# Mutating a minibinder against a DUF3841 protein

The target is a DUF3841 domain-containing protein from Eubacterium pyruvativorans, and the sequence used may be just one domain of it. Its binding site spans helices and loops, mixing hydrophobic, polar and charged side chains.

Target sequence: MNERVTMWSSQTPEVLDIIRRDGVSTVKRAYIRKKYGETAWIFLEAYDFMNGALRRKVPQPEGAESPVWMFRDPSRASMDASSVLLELSVPADQMICFDLREWQKILGLSFLGSREETAAFQRKLKRFGIREVSDVFGSGFYPSLRREVINSWQNLFSDTAIYEEYIQGAAWCIRKEWIISVTEGGQTNE

Starting 65-residue binder: MLELLKVMARFAKTPKELQELFKMVIRAMRRNPDMTEEFKKILDKVASKLKKYDGEDFDFDFDFF

Backbone model:
């Protein structure tokens, strides 16, 4: 019997409605493209990496195209007054966990490595005349450097212990039966 | 988050993309008040790009810093 982990996820009321109606909610790539327009590729580079990592542990359900994000610390999940905060009991075998601070570097398309490895990579970029690592992704001219950056992201999953306040999770879905509680918009109910 | 917003600031082009970026930066500043100057630089870049489209259609309040 796999253990369950309490996680928090901030979602729109519309997503909550879908979960209640259909029993499950997943994320489509089309949603990401619609939300971010021509900048969506930035998110999709990082998200495609996470899809690969998640797929290695958790079989990808039909219709799930991008991860759902969740946090051990509810303050990390809260977004604004229009959001709902879901407290979830998630089977440990249905998600992967990682350090949100390192994940934020990946979202910025940064090289992820030791101090020495990062310095060596920066010297390589300088030799190519590249000022911003994001140019490795946006231009299409540097596929080997792009692959090197993406390969470095495997370091997100080191076996280093993570303080609870920094634990972030990725799953393919949110299921209705995972929901322990719902808190609206950061407002206190009376 | 700062690095993501920097990358978005370089590539965002349309008013909708710039408005979404603006909202993300504001939320990030509220969550990380000790980094206000770094986020303000990004807001200045977003505001500059928005002036190119139609100043009358955009009502950004930059006094909330």
């Amino acid at each position: 019997m796999n253990e369950r982990v309490t996680m928090w996820s901030s979602q729109t009321p519309e997503v909550l409605d879908i979960i209640r109606r259909d029993g499950v909610s997943t994320v489509k790539r089309a949603y990401i493209r619609k939300k971010y327009g021509e900048t969506a590729w930035i998110f999709l580079e990082a998200y495609d990496f996470m899809n690969g990592a998640l797929r290695r542990k958790v079989p990808q359900p039909e219709g799930a195209e991008s991860p759902v994000w969740m946090f051990r610390d509810p303050s990390r999940a809260s977004m604004d007054a229009s959001s709902v905060l879901l407290e979830l009991s998630v089977p440990a075998d249905q998600m992967i966990c990682f350090d949100l601070r390192e994940w934020q570097k990946i979202l910025g398309l940064s090289f992820l490595g030791s101090r020495e490895e990062t310095a060596a990579f920066q010297r390589k970029l300088k030799r190519f005349g590249i000022r911003e690592v994001s140019d490795v992704f946006g231009s299409g001219f540097y596929p080997s450097l792009r692959r090197e950056v993406i390969n470095s992201w495997q370091n997100l999953f080191s076996d280093t212990a993570i303080y609870e306040e920094y634990i972030q999770g990725a799953a393919w879905c949110i299921r209705k039966e995972w929901i322990i509680s719902v808190t609206e918009g950061g407002q206190t109910n009376e | 988050m700062l690095e993501l917003l920097k990358v978005m600031a370089r590539f965002a082009k349309t008013p909708k993309e710039l408005q979404e970026l603006f909202k993300m930066v504001i939320r990030a500043m509220r969550r990380n008040p000790d980094m206000t100057e770094e986020f303000k630089k990004i807001l200045d870049k977003v505001a500059s790009k928005l002036k190119k489209y139609d100043g009358e259609d955009f009502d950004f309040d930059f006094d909330f810093f």

All structures and binding effects here are model predictions, not experimental findings. Each variant is compared with the parent sequence, the best design up to that point. Mutations are always in the binder.

## Ala12 to Gly

What does Ala12 to Gly do in the loop after helix 1? The variant underperforms in silico. Ala12 only grazes the target's Thr39, and the variant cannot be placed reliably. Glycine's flexibility may loosen the turn between the helices.

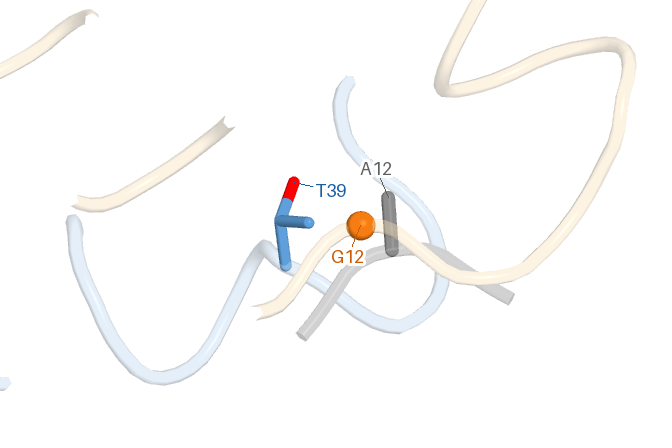
Ala12 to Gly near the target's Thr39, with the old side chain in gray, the new in orange and target residues in blue. Only one of the repeated predictions is pictured each time, with dashes for its possible hydrogen bonds; the description keeps to bonds found in a majority of the models.

## Ala12 to Arg and Glu20 to Gln

How does Ala12 to Arg fare with Glu20 to Gln in helix 2? Predicted affinity is lower. The parent's Glu20 rests against the target's Tyr36, but the variant's pose is uncertain, and neither mutation can be singled out.

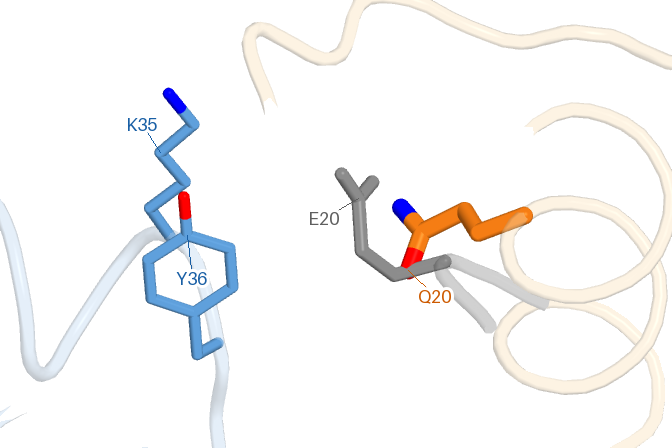
Glu20 to Gln beside the target's Lys35 and Tyr36.

## Glu20 to Val

What about Glu20 to Val? It outperforms the parent in silico and is carried forward. Both side chains lie against the target's Tyr36, and a small hydrophobic group probably suits that ring better than a carboxylate does.

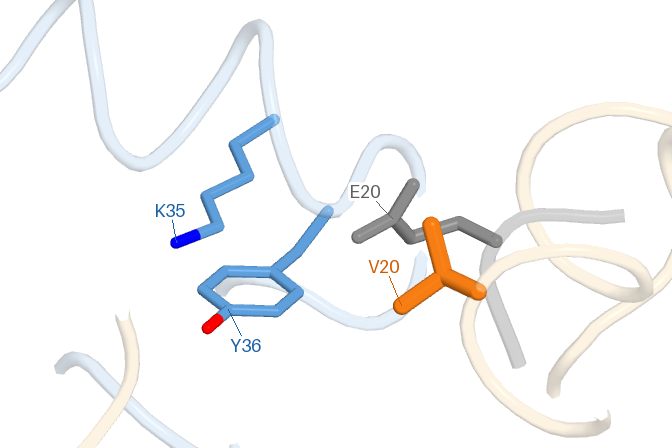
Glu20 to Val with the target's Lys35 and Tyr36.

## Arg27 to Phe

Does Arg27 to Phe, further along helix 2, matter? Predicted affinity is about the same, so the parent stays. Phenylalanine keeps the packing against the target's Ser78 and gives up a hydrogen bond to the Arg76 backbone, which appears dispensable.

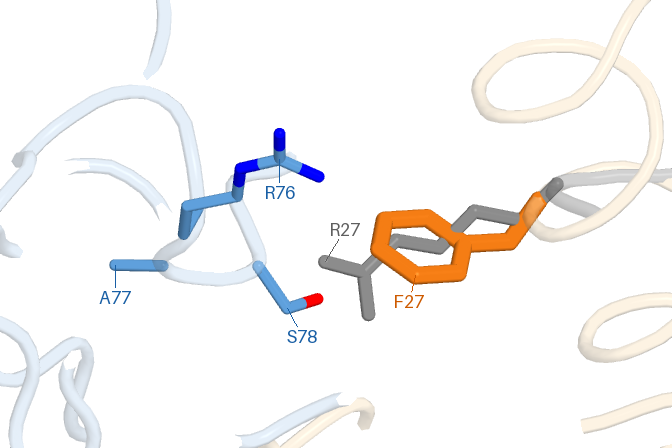
Arg27 to Phe near the target's Arg76, Ala77 and Ser78.

## Phe11 to Arg

What follows from Phe11 to Arg in helix 1? It is predicted to destabilize the complex severely. Phe11 packs against the target's Trp41, whereas the arginine variant finds no dependable pose. A charged group is probably a poor substitute for a ring here.

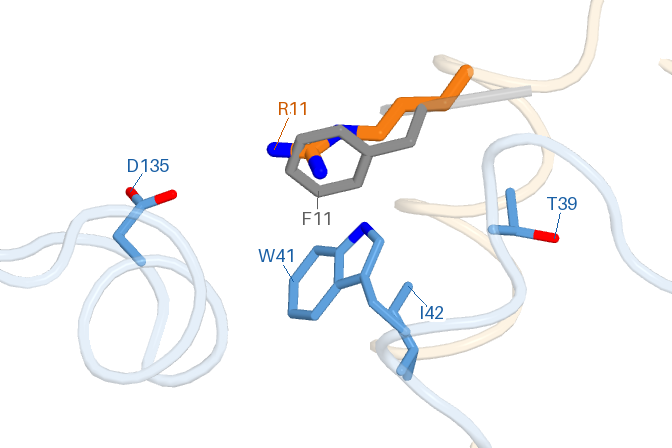
Phe11 to Arg among the target's Thr39, Trp41, Ile42 and Asp135.

## Arg27 to Phe and Asp63 to Ser

What if Arg27 to Phe joins Asp63 to Ser in the binder's tail? The pair performs much like the parent in silico and is set aside. Phe27 again meets the target's Ser78. Position 63 trades a glancing contact with the target's Lys35 for packing on Ser10 and Gln11. The binder's Phe60 now reaches the target's Tyr36, and its Asp61 hydrogen-bonds to Tyr31 and Lys35, without net benefit.

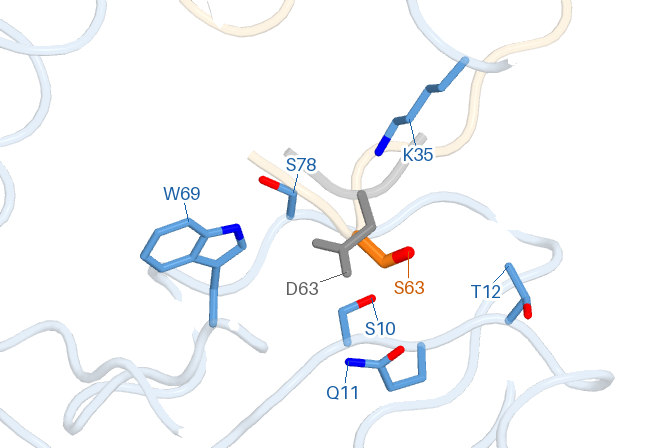
Asp63 to Ser near the target's Ser10, Gln11 and Lys35.

## Arg27 to Lys

How does the milder Arg27 to Lys compare? Predicted affinity is essentially unchanged, and Arg27 stays. The hydrogen bond moves from the target's Arg76 backbone to Ser78, suggesting a tolerant position.

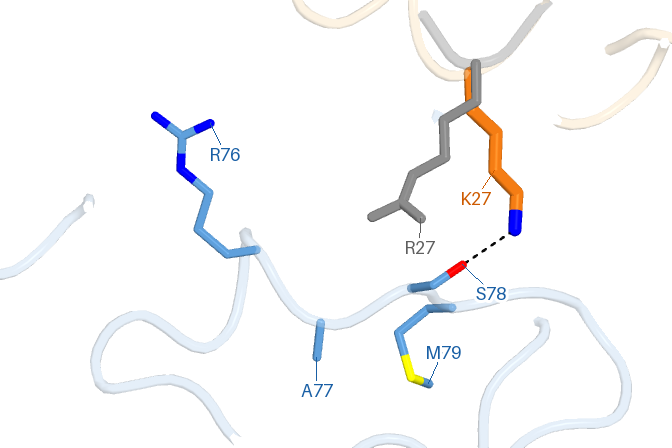
Arg27 to Lys alongside the target's Arg76 and Ser78.

## Glu3 to Gln

What comes of Glu3 to Gln, early in helix 1? It is predicted to stabilize the complex and enters the parent sequence. Glutamate barely reaches the target's Gly108 and Ser110, while glutamine settles against Gly108. A neutral amide may sit more easily beside the exposed backbone there.

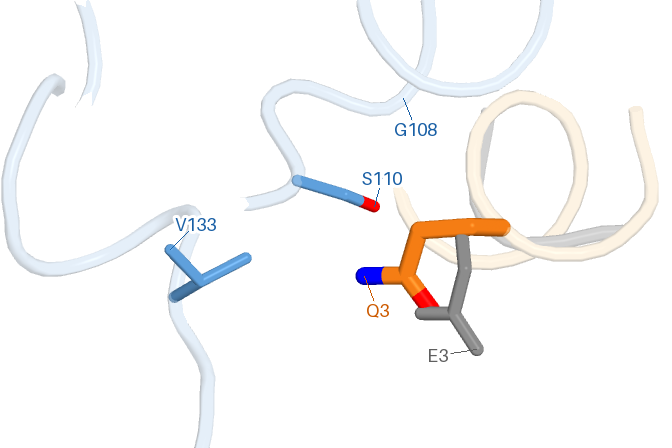
Glu3 to Gln near the target's Gly108 and Ser110.

## Glu17 to Pro and Arg31 to Ala

How does helix 2 take Glu17 to Pro with Arg31 to Ala? Predicted affinity is far lower, and no reliable pose emerges. In the parent, Glu17 packs on the target's Gly37 and Glu38 and hydrogen-bonds to the Glu38 backbone. Arg31 bonds to the target's Ser75 backbone and leans on Arg76 despite their like charges. Both polar side chains disappear and proline may distort the helix, so either mutation could be responsible.

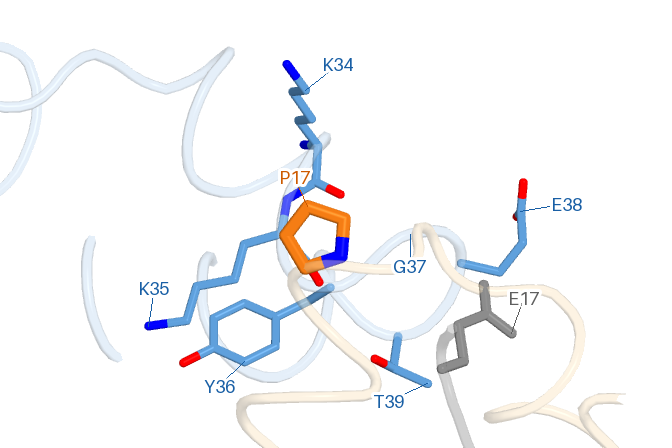
Glu17 to Pro by the target's Gly37 and Glu38, with the variant laid onto the earlier design's pose.

## Phe11 to Ala and Asp63 to Pro

What happens with Phe11 to Ala plus Asp63 to Pro? The variant underperforms in silico. Ala11 only skims the target's Trp41 and its neighbors, and Pro63 loses a backbone hydrogen bond to the target's Lys35. The binder's Met8 gains contact with the target's Ile42. Losing the ring is a plausible cause, though it is not isolated here.

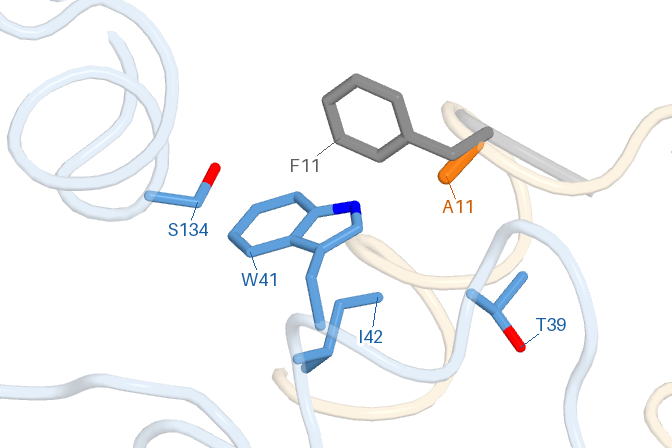
Phe11 to Ala facing the target's Thr39, Trp41 and Ile42.

## Val7 to Leu

What is the effect of Val7 to Leu in helix 1? Predicted affinity is higher, and this becomes the parent sequence. Leucine keeps valine's contacts with the target's Ile42 and Ser134 and extends to Gly108 and Leu109, probably filling the space more completely. The binder's Met8 also picks up the target's Thr39, while its Arg10 stops packing on Glu132.

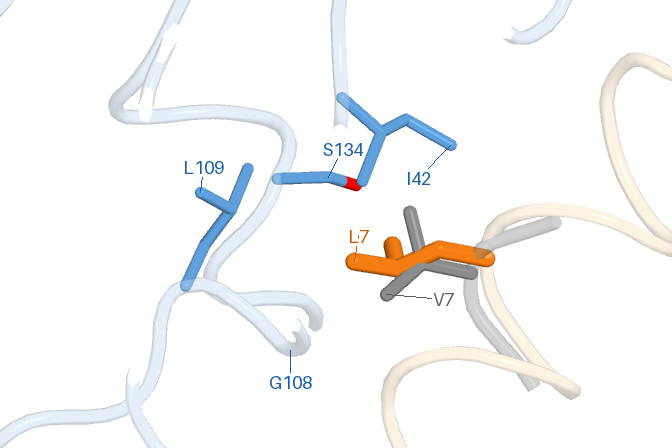
Val7 to Leu among the target's Ile42, Gly108, Leu109 and Ser134.

## Met1 to Leu

Does Met1 to Leu, at the binder's tip, make a difference? It is predicted to destabilize the complex. Both residues touch the target's Gln104, and although the pose shifts, the contacts do not explain the loss.

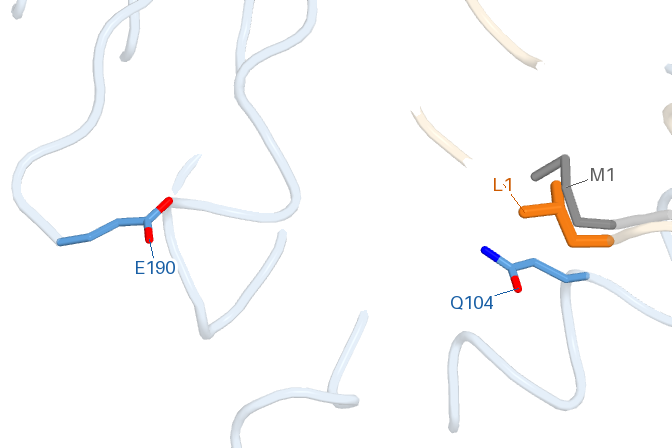
Met1 to Leu near the target's Gln104 and Glu190.

## Met8 to Phe

How does Met8 to Phe fare in helix 1? It underperforms by a wide margin in silico. The ring retains methionine's contacts with the target's Thr39 and Phe43 and adds Tyr36, while the binder's Phe11 gains Ile42. The pose shifts, however, suggesting that the rigid ring pushes the helix out of place.

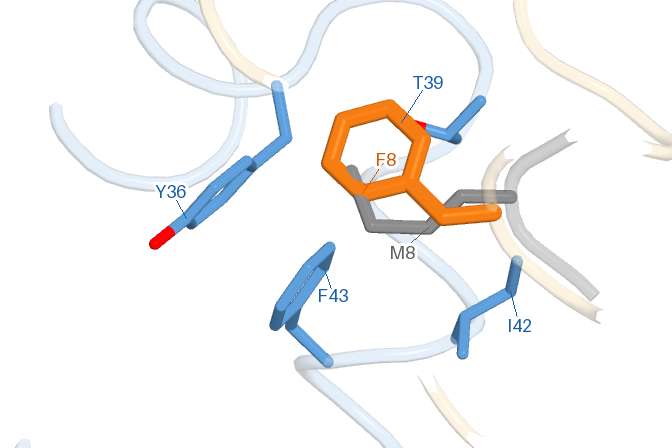
Met8 to Phe among the target's Tyr36, Thr39, Ile42 and Phe43.

## Phe11 to Tyr and Glu17 to Ser

What do Phe11 to Tyr and Glu17 to Ser do together? They are predicted to stabilize the complex, and both are kept. Tyr11 preserves the packing on the target's Trp41 and adds packing and a hydrogen bond at Ser134. Ser17 gives up glutamate's packing on the target's Gly37 and Glu38, hydrogen-bonding to Glu38 and the Tyr36 backbone. The binder's Lys13 and Thr14 also bond to Glu38, while its Met8 leaves Thr39. Removing a negative charge beside Glu38 may help, but the credit cannot be divided.

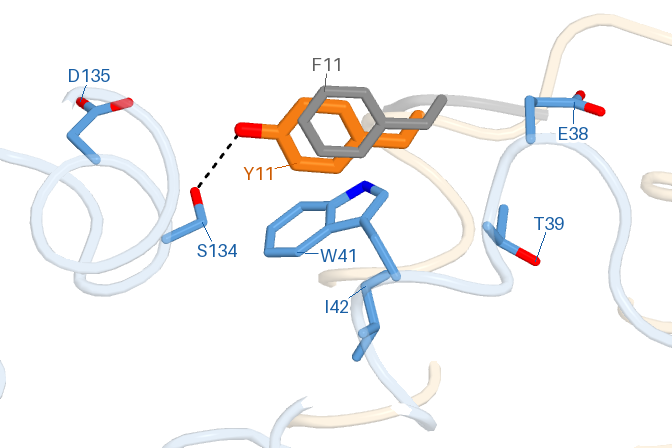
Phe11 to Tyr near the target's Trp41, Ile42 and Ser134.

## Ala12 to Gly and Arg27 to Phe

How does this parent respond to Ala12 to Gly with Arg27 to Phe? Predicted affinity is lower. Position 12 still brushes the target's Glu38 and Thr39, and Phe27 packs on Ser78, which Arg27 now scarcely reaches. The binder's Ser17 loses its bond to the target's Tyr36 backbone. The earlier single mutations point to glycine as the likelier cause.

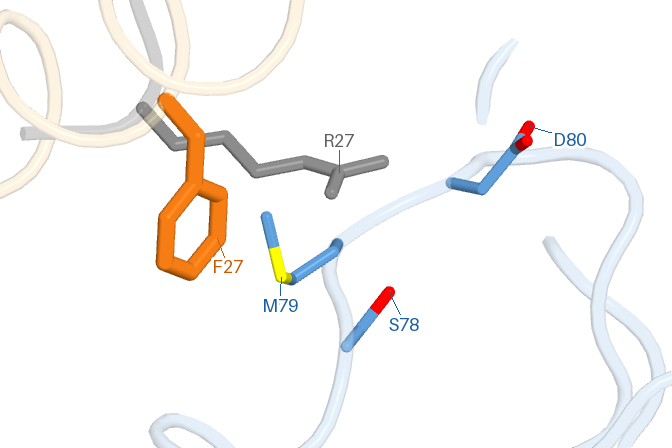
Arg27 to Phe beside the target's Ser78, Met79 and Asp80.

## Arg10 to Lys

What does Arg10 to Lys change in helix 1? The variant roughly matches the parent in silico and is not adopted. Lysine keeps the hydrogen bond to the target's Ser134 and moves the salt bridge from Asp135 to Glu132, while the binder's Tyr11 stops packing on Ser134. Either positive residue seems to suit this acidic patch.

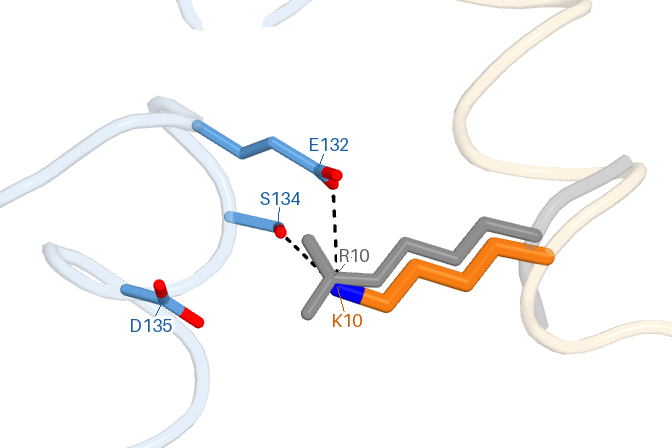
Arg10 to Lys with the target's Glu132, Ser134 and Asp135.

## Arg27 to Phe and Phe64 to Asp

What about Arg27 to Phe with Phe64 to Asp in the tail? Predicted affinity holds about level, so the parent remains. Phe27 again lies on the target's Ser78. Phe64 hardly touches the target's Asp80, whereas Asp64 bonds to the Ser10 and Ser78 backbones and packs on Ser10, Trp69, Phe71 and Ala77. The binder's Met24, Phe60 and Asp61 gain contacts too, but its Tyr11 loses packing on the target's Ser134 and its Ser17 loses the Tyr36 bond, perhaps cancelling any gain.

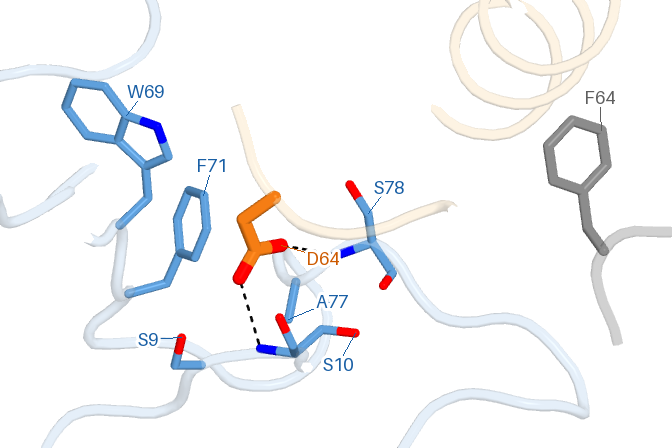
Phe64 to Asp near the target's Ser10, Trp69, Phe71 and Ser78, with the old binder laid onto the new pose.

## Leu4 to Ile

How does Leu4 to Ile compare in helix 1? It underperforms in silico. Both isomers pack on the target's Phe43 and Leu107, so the contacts give no clear reason. Isoleucine's branching near the backbone may fit less well.

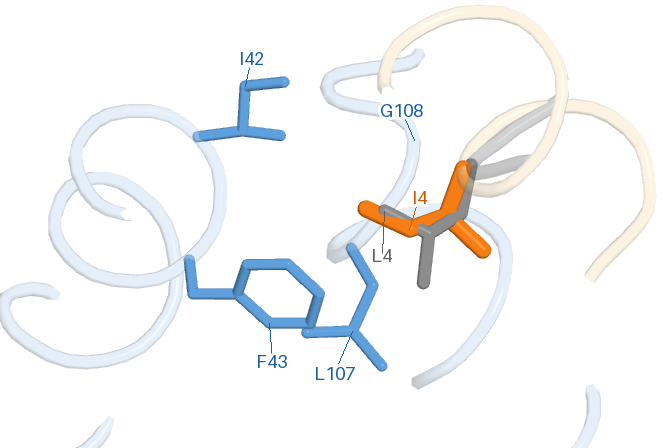
Leu4 to Ile against the target's Phe43 and Leu107.

## What the target wants from a binder

The best design carries Glu3 to Gln, Val7 to Leu, Phe11 to Tyr, Glu17 to Ser and Glu20 to Val. It far outperforms the start in silico, and its interface is predicted with confidence.

Final sequence: MLQLLKLMARYAKTPKSLQVLFKMVIRAMRRNPDMTEEFKKILDKVASKLKKYDGEDFDFDFDFF

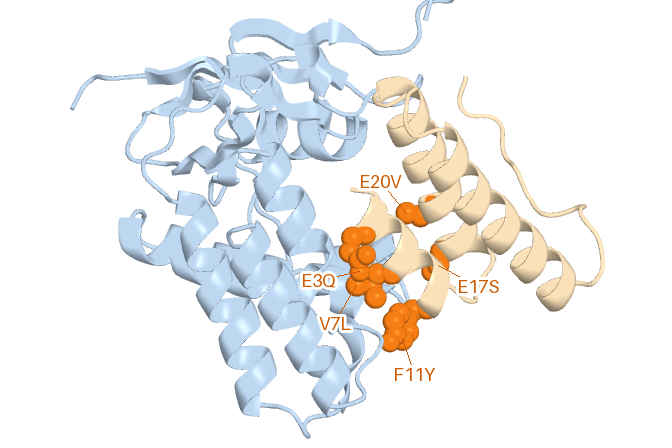
The final complex, with the target in pale blue, the binder in pale orange and the side chains that differ from the start as orange spheres.

The predictions favor a hydrophobic face on helix 1, with the binder's Leu4, Leu7 and flexible Met8 covering the target's Ile42, Phe43, Leu107 and Leu109. Position 11 calls for an aromatic ring against the target's Trp41, and tyrosine there also reaches Ser134. At the edges, they favor neutral glutamine at 3, valine at 20 against the target's Tyr36, and a retained positive charge at 10 near Glu132 and Asp135. Ser17, supported only alongside Tyr11, joins the binder's Lys13 and Thr14 in hydrogen bonding to the target's Glu38.

The predictions disfavor leucine at 1, isoleucine at 4, phenylalanine at 8, arginine at 11 and glycine at 12, as well as Pro17 combined with Ala31. Position 27 is tolerant, and extra tail contacts bring no predicted gain in affinity.